# Editing a nanobody against a PadR-like regulator

The target is a PadR-like family transcriptional regulator from Pseudomonadota.

Target sequence: MSKPILTNRGEFIDALAALSRGNVIVRLDDGSDACVLDGVRLMWSFPSLISYGLIAEFNNVEGFSGARYYRLTAAGHQFAHRALAAWRARPLLERLAIRLFG

Starting nanobody, numbered sequentially along the chain: DVQLVESGGGLVQPGGSLRLSCAASGFTISDYTMGWFRQAPGKEREFIGAIFAGGGITYYAVSEKGRFTISRDNSKNTLYLQMNSLRPEDTAVYYCAALPRGRNTQITLSSFEYWGQGTLVTVSS

Modelled complex:
């Protein structure tokens, strides 16, 4: 769990928060390969979440046909807990700057 | 409170087109994942497609890809289903449904919380 967060820290932390609340990533197989989490398309975070072992595919028997579903692994839950706590400890202005500038 | 009202159903000949509307009240449709479903006589309710909250990414069931288009008009708080190249097997009651954003949901077919009463589409010569 020491690999750097790669492309957009704001999106990444928001994804961890939504996943921690029990939302799941839906990866569409309609040619777009879009990943949707809590109604929002993830633009940057899916590769990092996969490569760090923080999410894994699961069989969602009631899911959309042809879609693939991902949820936090055990390691992902542990990472998210610590990352969210660290994020909330940052000053509000710093958090806003990270969202605006990366 | 939350209400969804479908309209635009009717009788249409095979090969024809029809646009269904779903007027929403009590919530802003861009904050919800909106879906279209249908139920033919004697069959289970079938998913057609959805438009996700926020950016409006659409997703369609594989069997309906290419013939049906989902859209929304946020200024009118209305969801649409454009159906082209209609076939007799498209005869069904069509429903719109809403899935609240921010819920602890897996975005499944069973997670849609609000439903309209349906509008009947009959495809017959």
């Amino acid at each position: 769990m020491s690999k750097p967060i790669l492309t957009n820290r704001g999106e990444f932390i928001d994804a961890l928060a939504a996943l921690s609340r029990g939302n799941v990533i839906v990866r569409l197989d309609d040619g777009s390969d879009a990943c949707v989490l809590d109604g929002v398309r993830l633009m940057w975070s899916f590769p990092s979440l996969i490569s760090y072992g923080l999410i894994a595919e699961f069989n969602n028997v009631e899911g959309f046909s042809g879609a693939r579903y991902y949820r936090l692994t055990a390691a992902g839950h542990q990472f998210a807990h610590r990352a969210l706590a660290a994020w909330r400890a940052r000053p509000l202005l710093e958090r806003l700057a990270i969202r605006l500038f990366g | 409170d939350v209400q969804l009202v479908e309209s635009g159903g009717g009788l249409v000949q095979p090969g024809g087109s029809l646009r269904l509307s779903c007027a929403a009240s009590g919530f802003t449709i861009s904050d919800y994942t909106m879906g279209w479903f249908r139920q033919a006589p004697g069959k289970e309710r079938e998913f057609i497609g959805a438009i996700f909250a926020g950016g409006g990414i659409t997703y369609y069931a594989v069997s309906e890809k290419g013939r049906f288009t989902i859209s929304r008009d946020n200024s009118k708080n209305t969801l649409y289903l454009q159906m082209n190249s209609l076939r007799p097997e498209d005869t069904a009651v069509y429903y719109c449904a809403a899935l609240p954003r921010g819920r602890n949901t897996q975005i499944t077919l069973s997670s849609f919380e609000y439903w309209g009463q349906g509008t009947l589409v009959t495809v017959s010569s």

Every structure here is predicted and every outcome is judged by a model's score for the interface, with nothing measured in a lab.

## The CDR2 and CDR3 loops

The first candidate makes the edit A53Q in the binder's CDR2, and the score is level with that of the starting design. Ala53 rests against the target's Gly39, and the longer glutamine does the same. The pose shifts, trading some contacts elsewhere for others. The starting design remains the template, the best design so far, on which each candidate is built.

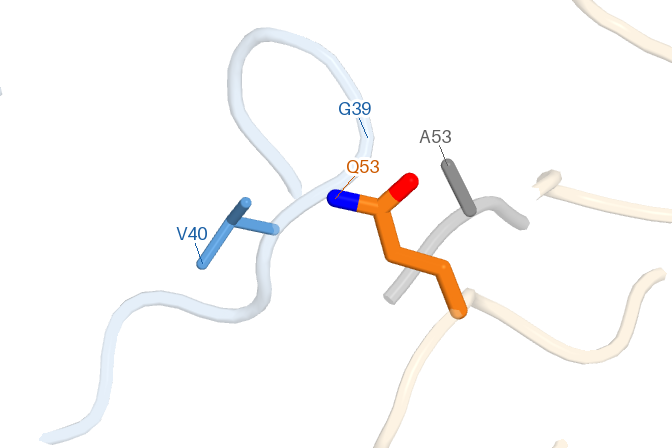
A53Q beside target Gly39 and Val40, with the old side chain in gray, the new one in orange and target residues in blue. Only one of the repeated predictions is pictured each time, with dashes for its possible hydrogen bonds; the text follows the consensus of the predictions, so the two can differ.

T105L, in CDR3, also leaves the score about where it was. Thr105 only brushes the target's Gly22, Asn23 and Val24, and leucine just grazes Val24. The larger hydrophobic group seems to find nowhere to bury itself, and the edit is not kept.

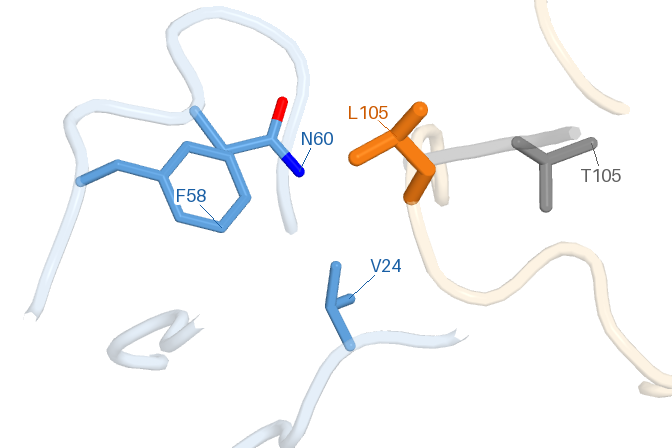
T105L near target Val24, Phe58 and Asn60, with the old binder laid onto the new pose.

Pairing R101Y with F112Y in CDR3 gives a candidate that is inferior by the score. In the template, Arg101 hydrogen-bonds to the backbone of target Asp38, while Phe112 lies against target Phe64. The edited binder cannot be placed reliably, so the new contacts are unknown and either tyrosine could be responsible.

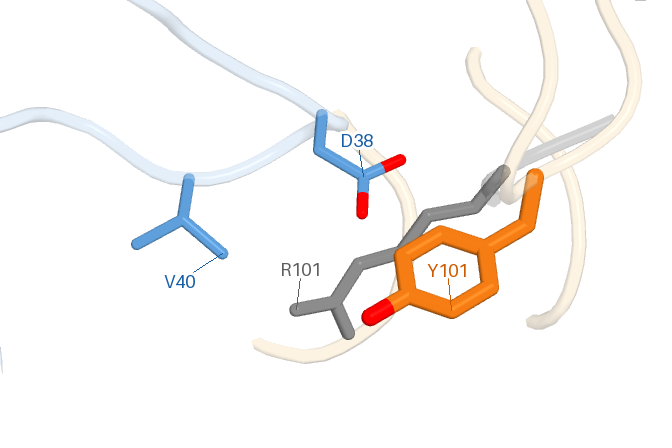
R101Y with target Asp38 and Val40.

G54T and I57Y, both in CDR2, come out even with the template. Where Gly54 hardly reaches the target's Gly39, Thr54 forms a backbone hydrogen bond with it and leans on neighbouring Val40. Tyr57 meets target Arg41, as isoleucine does. Elsewhere, binder Gln106 gains a hydrogen bond to target Asn60 and binder Tyr59 leaves target Phe64. The changes bring no net benefit, and neither edit is kept.

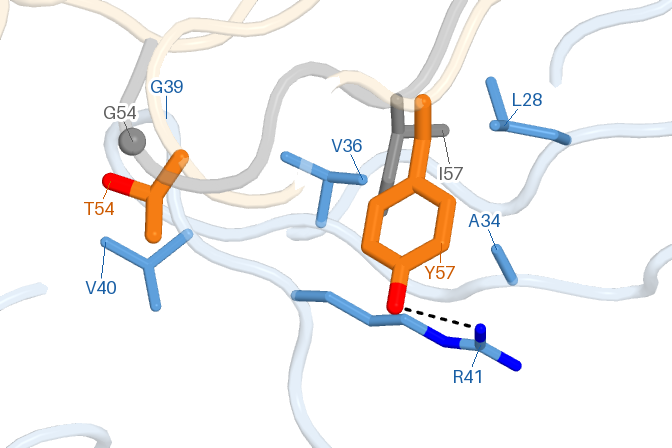
G54T and I57Y among target Leu28, Val36, Gly39, Val40 and Arg41.

## Around binder Tyr59

The next candidate combines G54P and Y59V in CDR2 and is inferior by the score. The template's Tyr59 sets its ring against target Leu28 and Phe64 and hydrogen-bonds to the backbone of target Ser65 and Ala67. Valine has neither the reach nor the hydroxyl, but proline could also strain the loop, and there is no dependable pose to separate these effects.

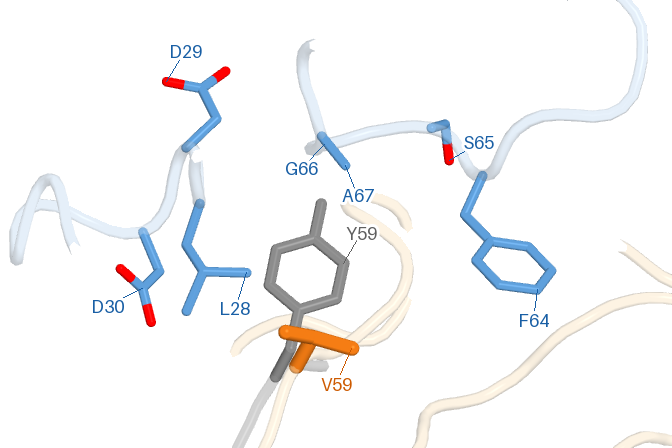
Y59V facing target Leu28, Phe64, Ser65 and Ala67.

Y59D together with the CDR3 edit R103T is likewise inferior. Arg103 only skims the target's Asn23 and Asp38, so suspicion falls on position 59, where a short, charged side chain replaces a ring with hydrophobic neighbours. The binder's placement is again uncertain.

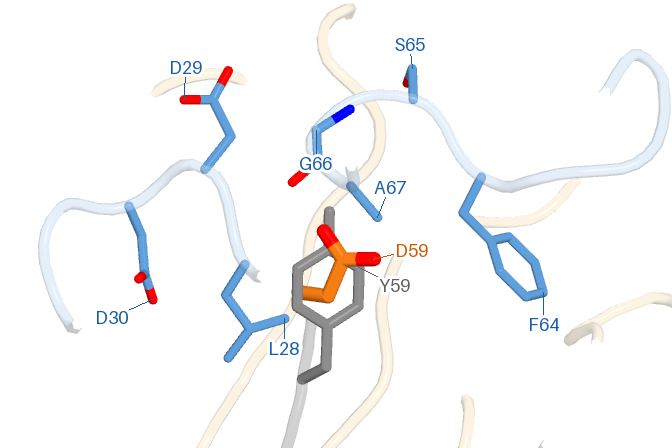
Y59D with target Leu28, Asp29, Asp30 and Phe64.

Y59R on its own is inferior by the score, and the model settles on no clear pose. This time the loss belongs to position 59 alone. Arginine is long and can donate hydrogen bonds, but apparently that cannot replace tyrosine's combination of a ring for packing and a hydroxyl for the target backbone. Tyr59 stays.

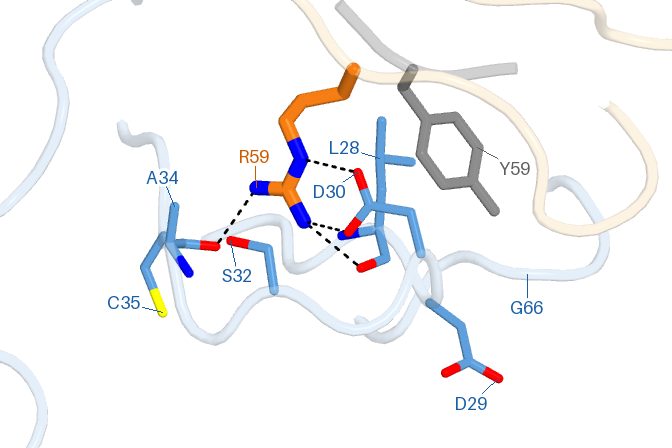
Y59R near target Leu28, Asp29, Asp30 and Gly66.

## The middle of CDR3

R103A makes no real difference to the score. Arginine's faint contact with target Asn23 and Asp38 gives way to equally faint contact with target Arg21 and Asn23. The long side chain appears dispensable here, and the template is unchanged.

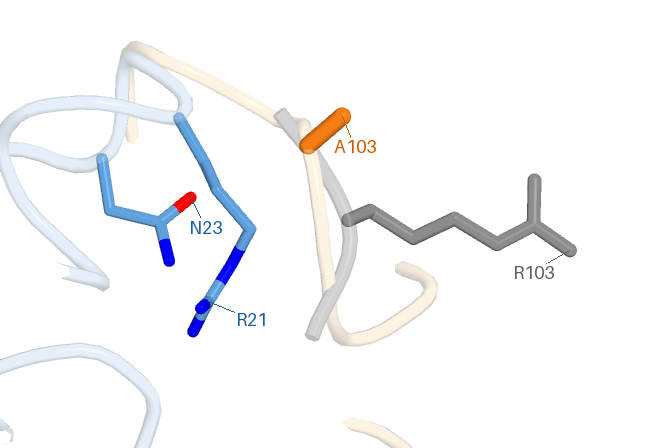
R103A beside target Arg21 and Asn23.

With T105S and I107L, the candidate is far superior by the score. Unlike the loosely placed threonine, Ser105 sits against target Asn23, and its backbone hydrogen-bonds to that residue and to the backbone of target Val24. Leu107 keeps isoleucine's contacts with target Val26 and Phe64, adding packing and a backbone hydrogen bond to target Tyr69.

The effects spread: binder Ala53 gains a backbone hydrogen bond with target Gly39, and framework Phe37 meets target Phe64 as binder Tyr59 leaves it. Both edits remove a branch next to the backbone, which may let the loop settle closer, though neither can be credited alone. Both are carried into the new template.

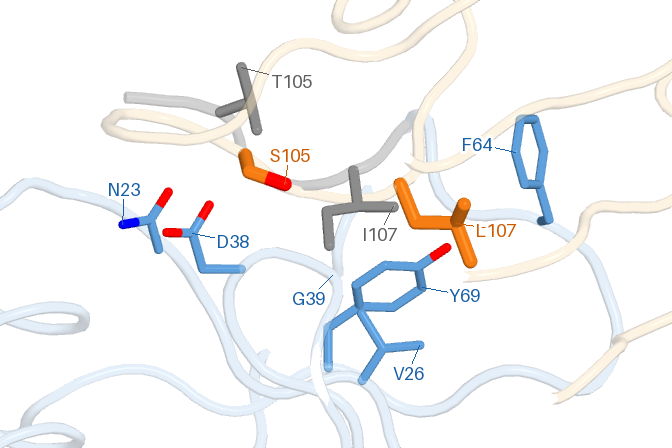
T105S and I107L with target Asn23, Val26, Phe64 and Tyr69.

S105N plus T108L is inferior to this new template. Asn105 retains serine's backbone bonds and adds a hydrogen bond to target Asp38, shifting its packing there from target Asn23. Leu108 touches target Glu62, as threonine does. Other contacts are reshuffled, including those around target Phe64, but nothing clearly explains the decline.

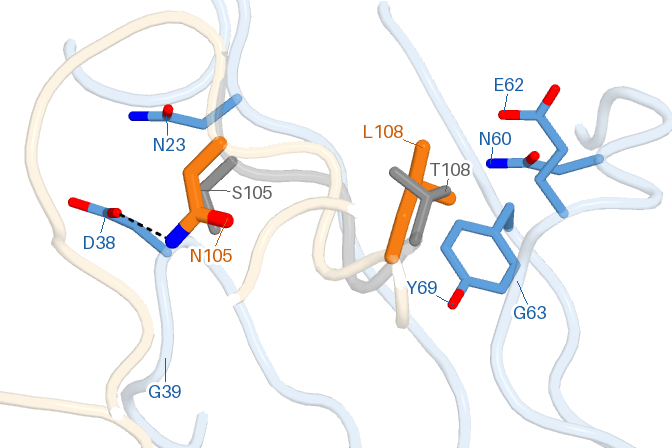
S105N and T108L near target Asn23, Asp38, Glu62 and Tyr69.

## The surface around target Leu28 and Phe64

Back in CDR2, F52Y with Y59I is far inferior by the score. In the current template, Tyr59 lies against target Leu28, Asp30, Gly66 and Ala67 and hydrogen-bonds to the target backbone from Ser65 to Ala67. Isoleucine keeps only the Leu28 contact. Tyr52 holds on to target Val36 and Gly39 but loses phenylalanine's contact with Leu28. Removing Tyr59 is a likely cause, given the earlier candidates, although F52Y may contribute.

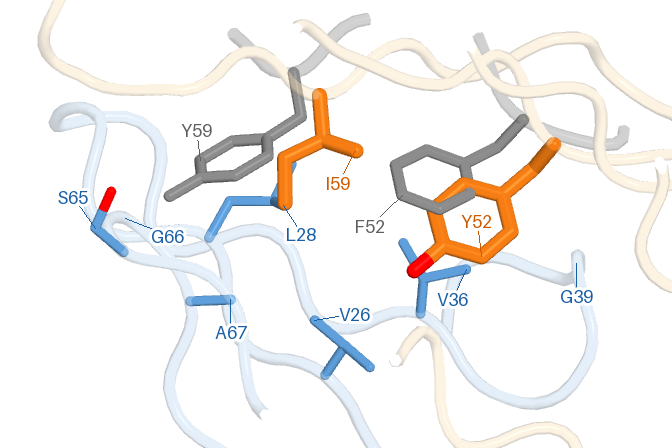
F52Y and Y59I among target Leu28, Val36, Gly39, Ser65 and Ala67.

L109R in CDR3 is on a par with the template. Leu109 is at the edge of contact with target Phe64, and arginine rests against that ring more fully. The position seems to tolerate a charge without profiting from it, so leucine stays.

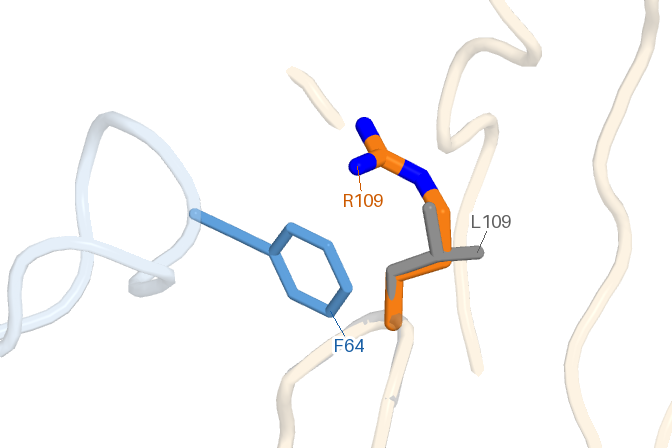
L109R next to target Phe64.

T58S in CDR2 and T108S in CDR3 together prove inferior by the score. Each removes only a methyl group: position 58 still grazes target Asp30, and position 108 still meets target Glu62. The contacts do not account for this result.

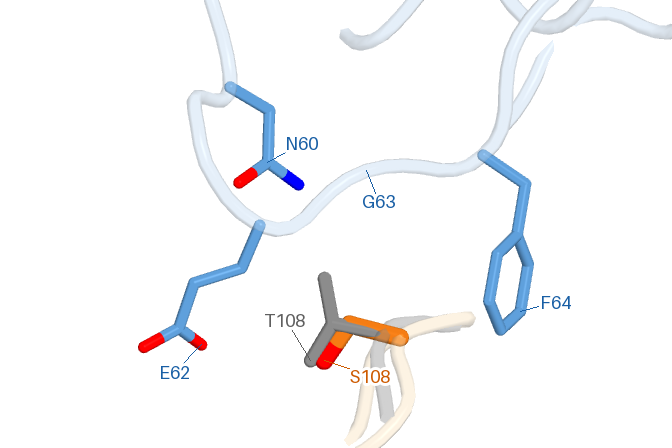
T108S with target Asn60, Glu62, Gly63 and Phe64.

## CDR3 along target Arg21 and Glu62

The candidate carrying G102L and R103L is far inferior. The backbone of Gly102 hydrogen-bonds to target Arg21, Asn23 and Asp38, whereas Leu102 merely brushes Asn23. Leu103 gives up arginine's packing on Arg21 and finds no lasting partner. Backbone bonds from binder Asn104 and Ala53 disappear too. Glycine probably permits a close approach that leucine cannot, though the edits are not tested separately.

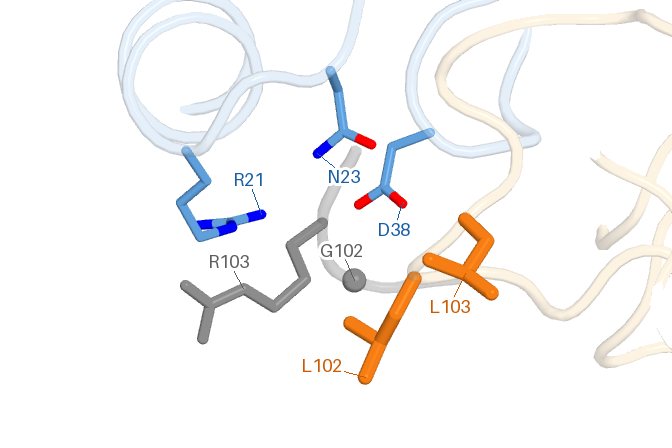
G102L and R103L facing target Arg21, Asn23 and Asp38.

R103N alone is superior by the score. Asn103 lies against target Arg21 just as Arg103 does, and binder Leu109 now settles onto target Phe64. A plausible reason is that a neutral, polar side chain preserves the contact without putting positive charges side by side. The earlier R103A also removed the charge, to no effect, but in a template where Arg103 did not pack against Arg21. R103N joins the template.

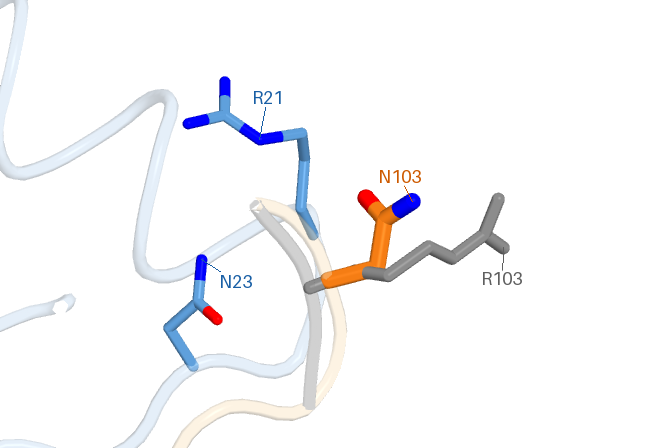
R103N beside target Arg21 and Asn23.

T108V with L109F leaves the score essentially unchanged. Val108 keeps threonine's contact with target Glu62 and also reaches target Tyr69, while Phe109 takes leucine's place on target Phe64. Valine has threonine's branched shape, unlike the leucine and serine tried earlier, so shape may matter at 108, although each came with a second edit. Neither edit is carried forward.

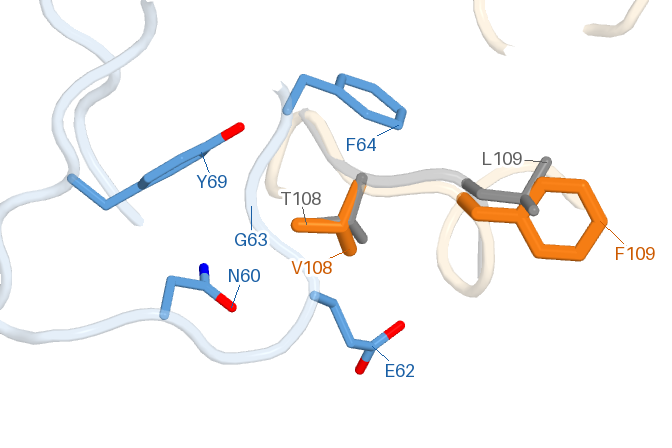
T108V and L109F near target Glu62, Phe64 and Tyr69.

## The target loop from Asp38 to Arg41

By the score, I57L in CDR2 with R101E in CDR3 is far inferior. The template's Arg101 now packs against target Asp38, hydrogen-bonds to its backbone and forms a salt bridge with it. Glu101 scarcely makes contact. Leu57 keeps isoleucine's contact with target Arg41 and adds target Leu28, so the charge reversal is the likelier cause.

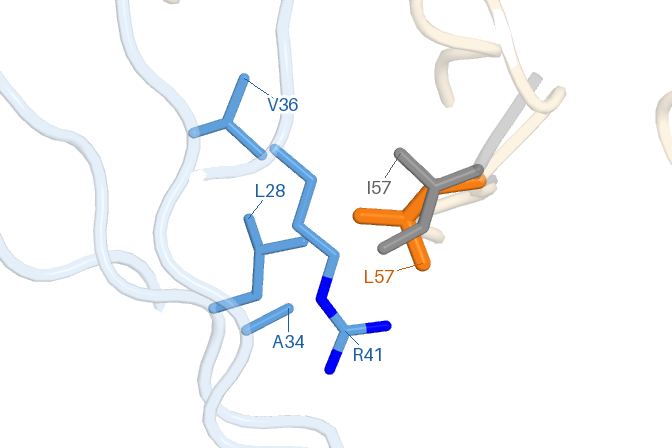
I57L with target Leu28, Ala34, Val36 and Arg41.

A53N combined with R101D is also far inferior. Asn53 preserves alanine's backbone bond to target Gly39 and adds packing there. Asp101, however, puts a negative charge next to target Asp38 where the salt bridge used to be. Binder Asn103 and Leu109 also lose their packing on target Arg21 and Phe64, respectively. The result again suggests that Asp38 favors a positive partner.

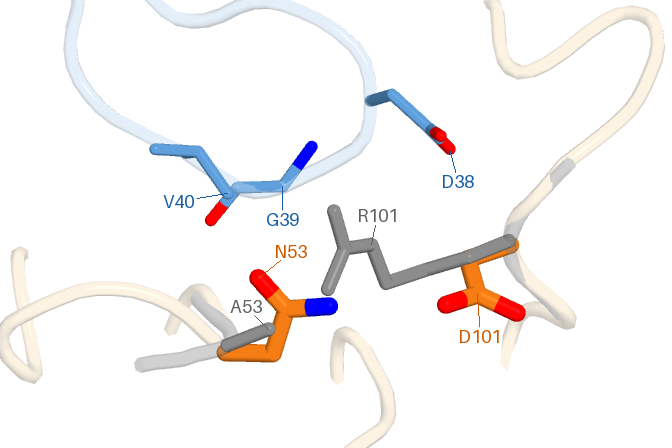
A53N and R101D beside target Asp38, Gly39 and Val40.

## The interface as a whole

The best design carries T105S, I107L and R103N. It is far superior to the starting design by the score, and its interface is predicted with confidence.

Final sequence: DVQLVESGGGLVQPGGSLRLSCAASGFTISDYTMGWFRQAPGKEREFIGAIFAGGGITYYAVSEKGRFTISRDNSKNTLYLQMNSLRPEDTAVYYCAALPRGNNSQLTLSSFEYWGQGTLVTVSS

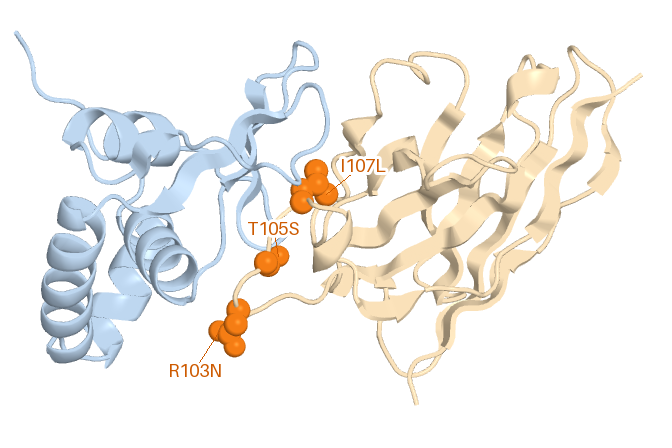
The final complex, with the target in pale blue, the binder in pale orange and side chains that differ from the start as orange spheres.

The predictions favor a CDR3 whose backbone, at positions 102, 104 and 105, hydrogen-bonds along the target from Arg21 to Val24. That arrangement goes with glycine at 102, neutral asparagine at 103, and a small serine at 105 paired with leucine at 107, which reaches target Val26, Phe64 and Tyr69. Arginine at 101 supplies the positive charge for target Asp38.

In CDR2, they favor tyrosine at 59, able both to pack on target Leu28 and to bond to the target backbone at Ser65 and Gly66. Hydrophobic side chains complete the modelled interface, with binder Phe52 on target Leu28 and Val36, and binder Phe37, Phe47 and Leu109 around target Phe64.

Binder positions 53, 57 and 109 accept some larger side chains without a predicted gain. The predictions argue against replacing Tyr59 and, on the evidence of paired edits, against an acidic residue at 101, bulky hydrophobic residues at 102 and 103, and possibly the loss of threonine's shape at 108.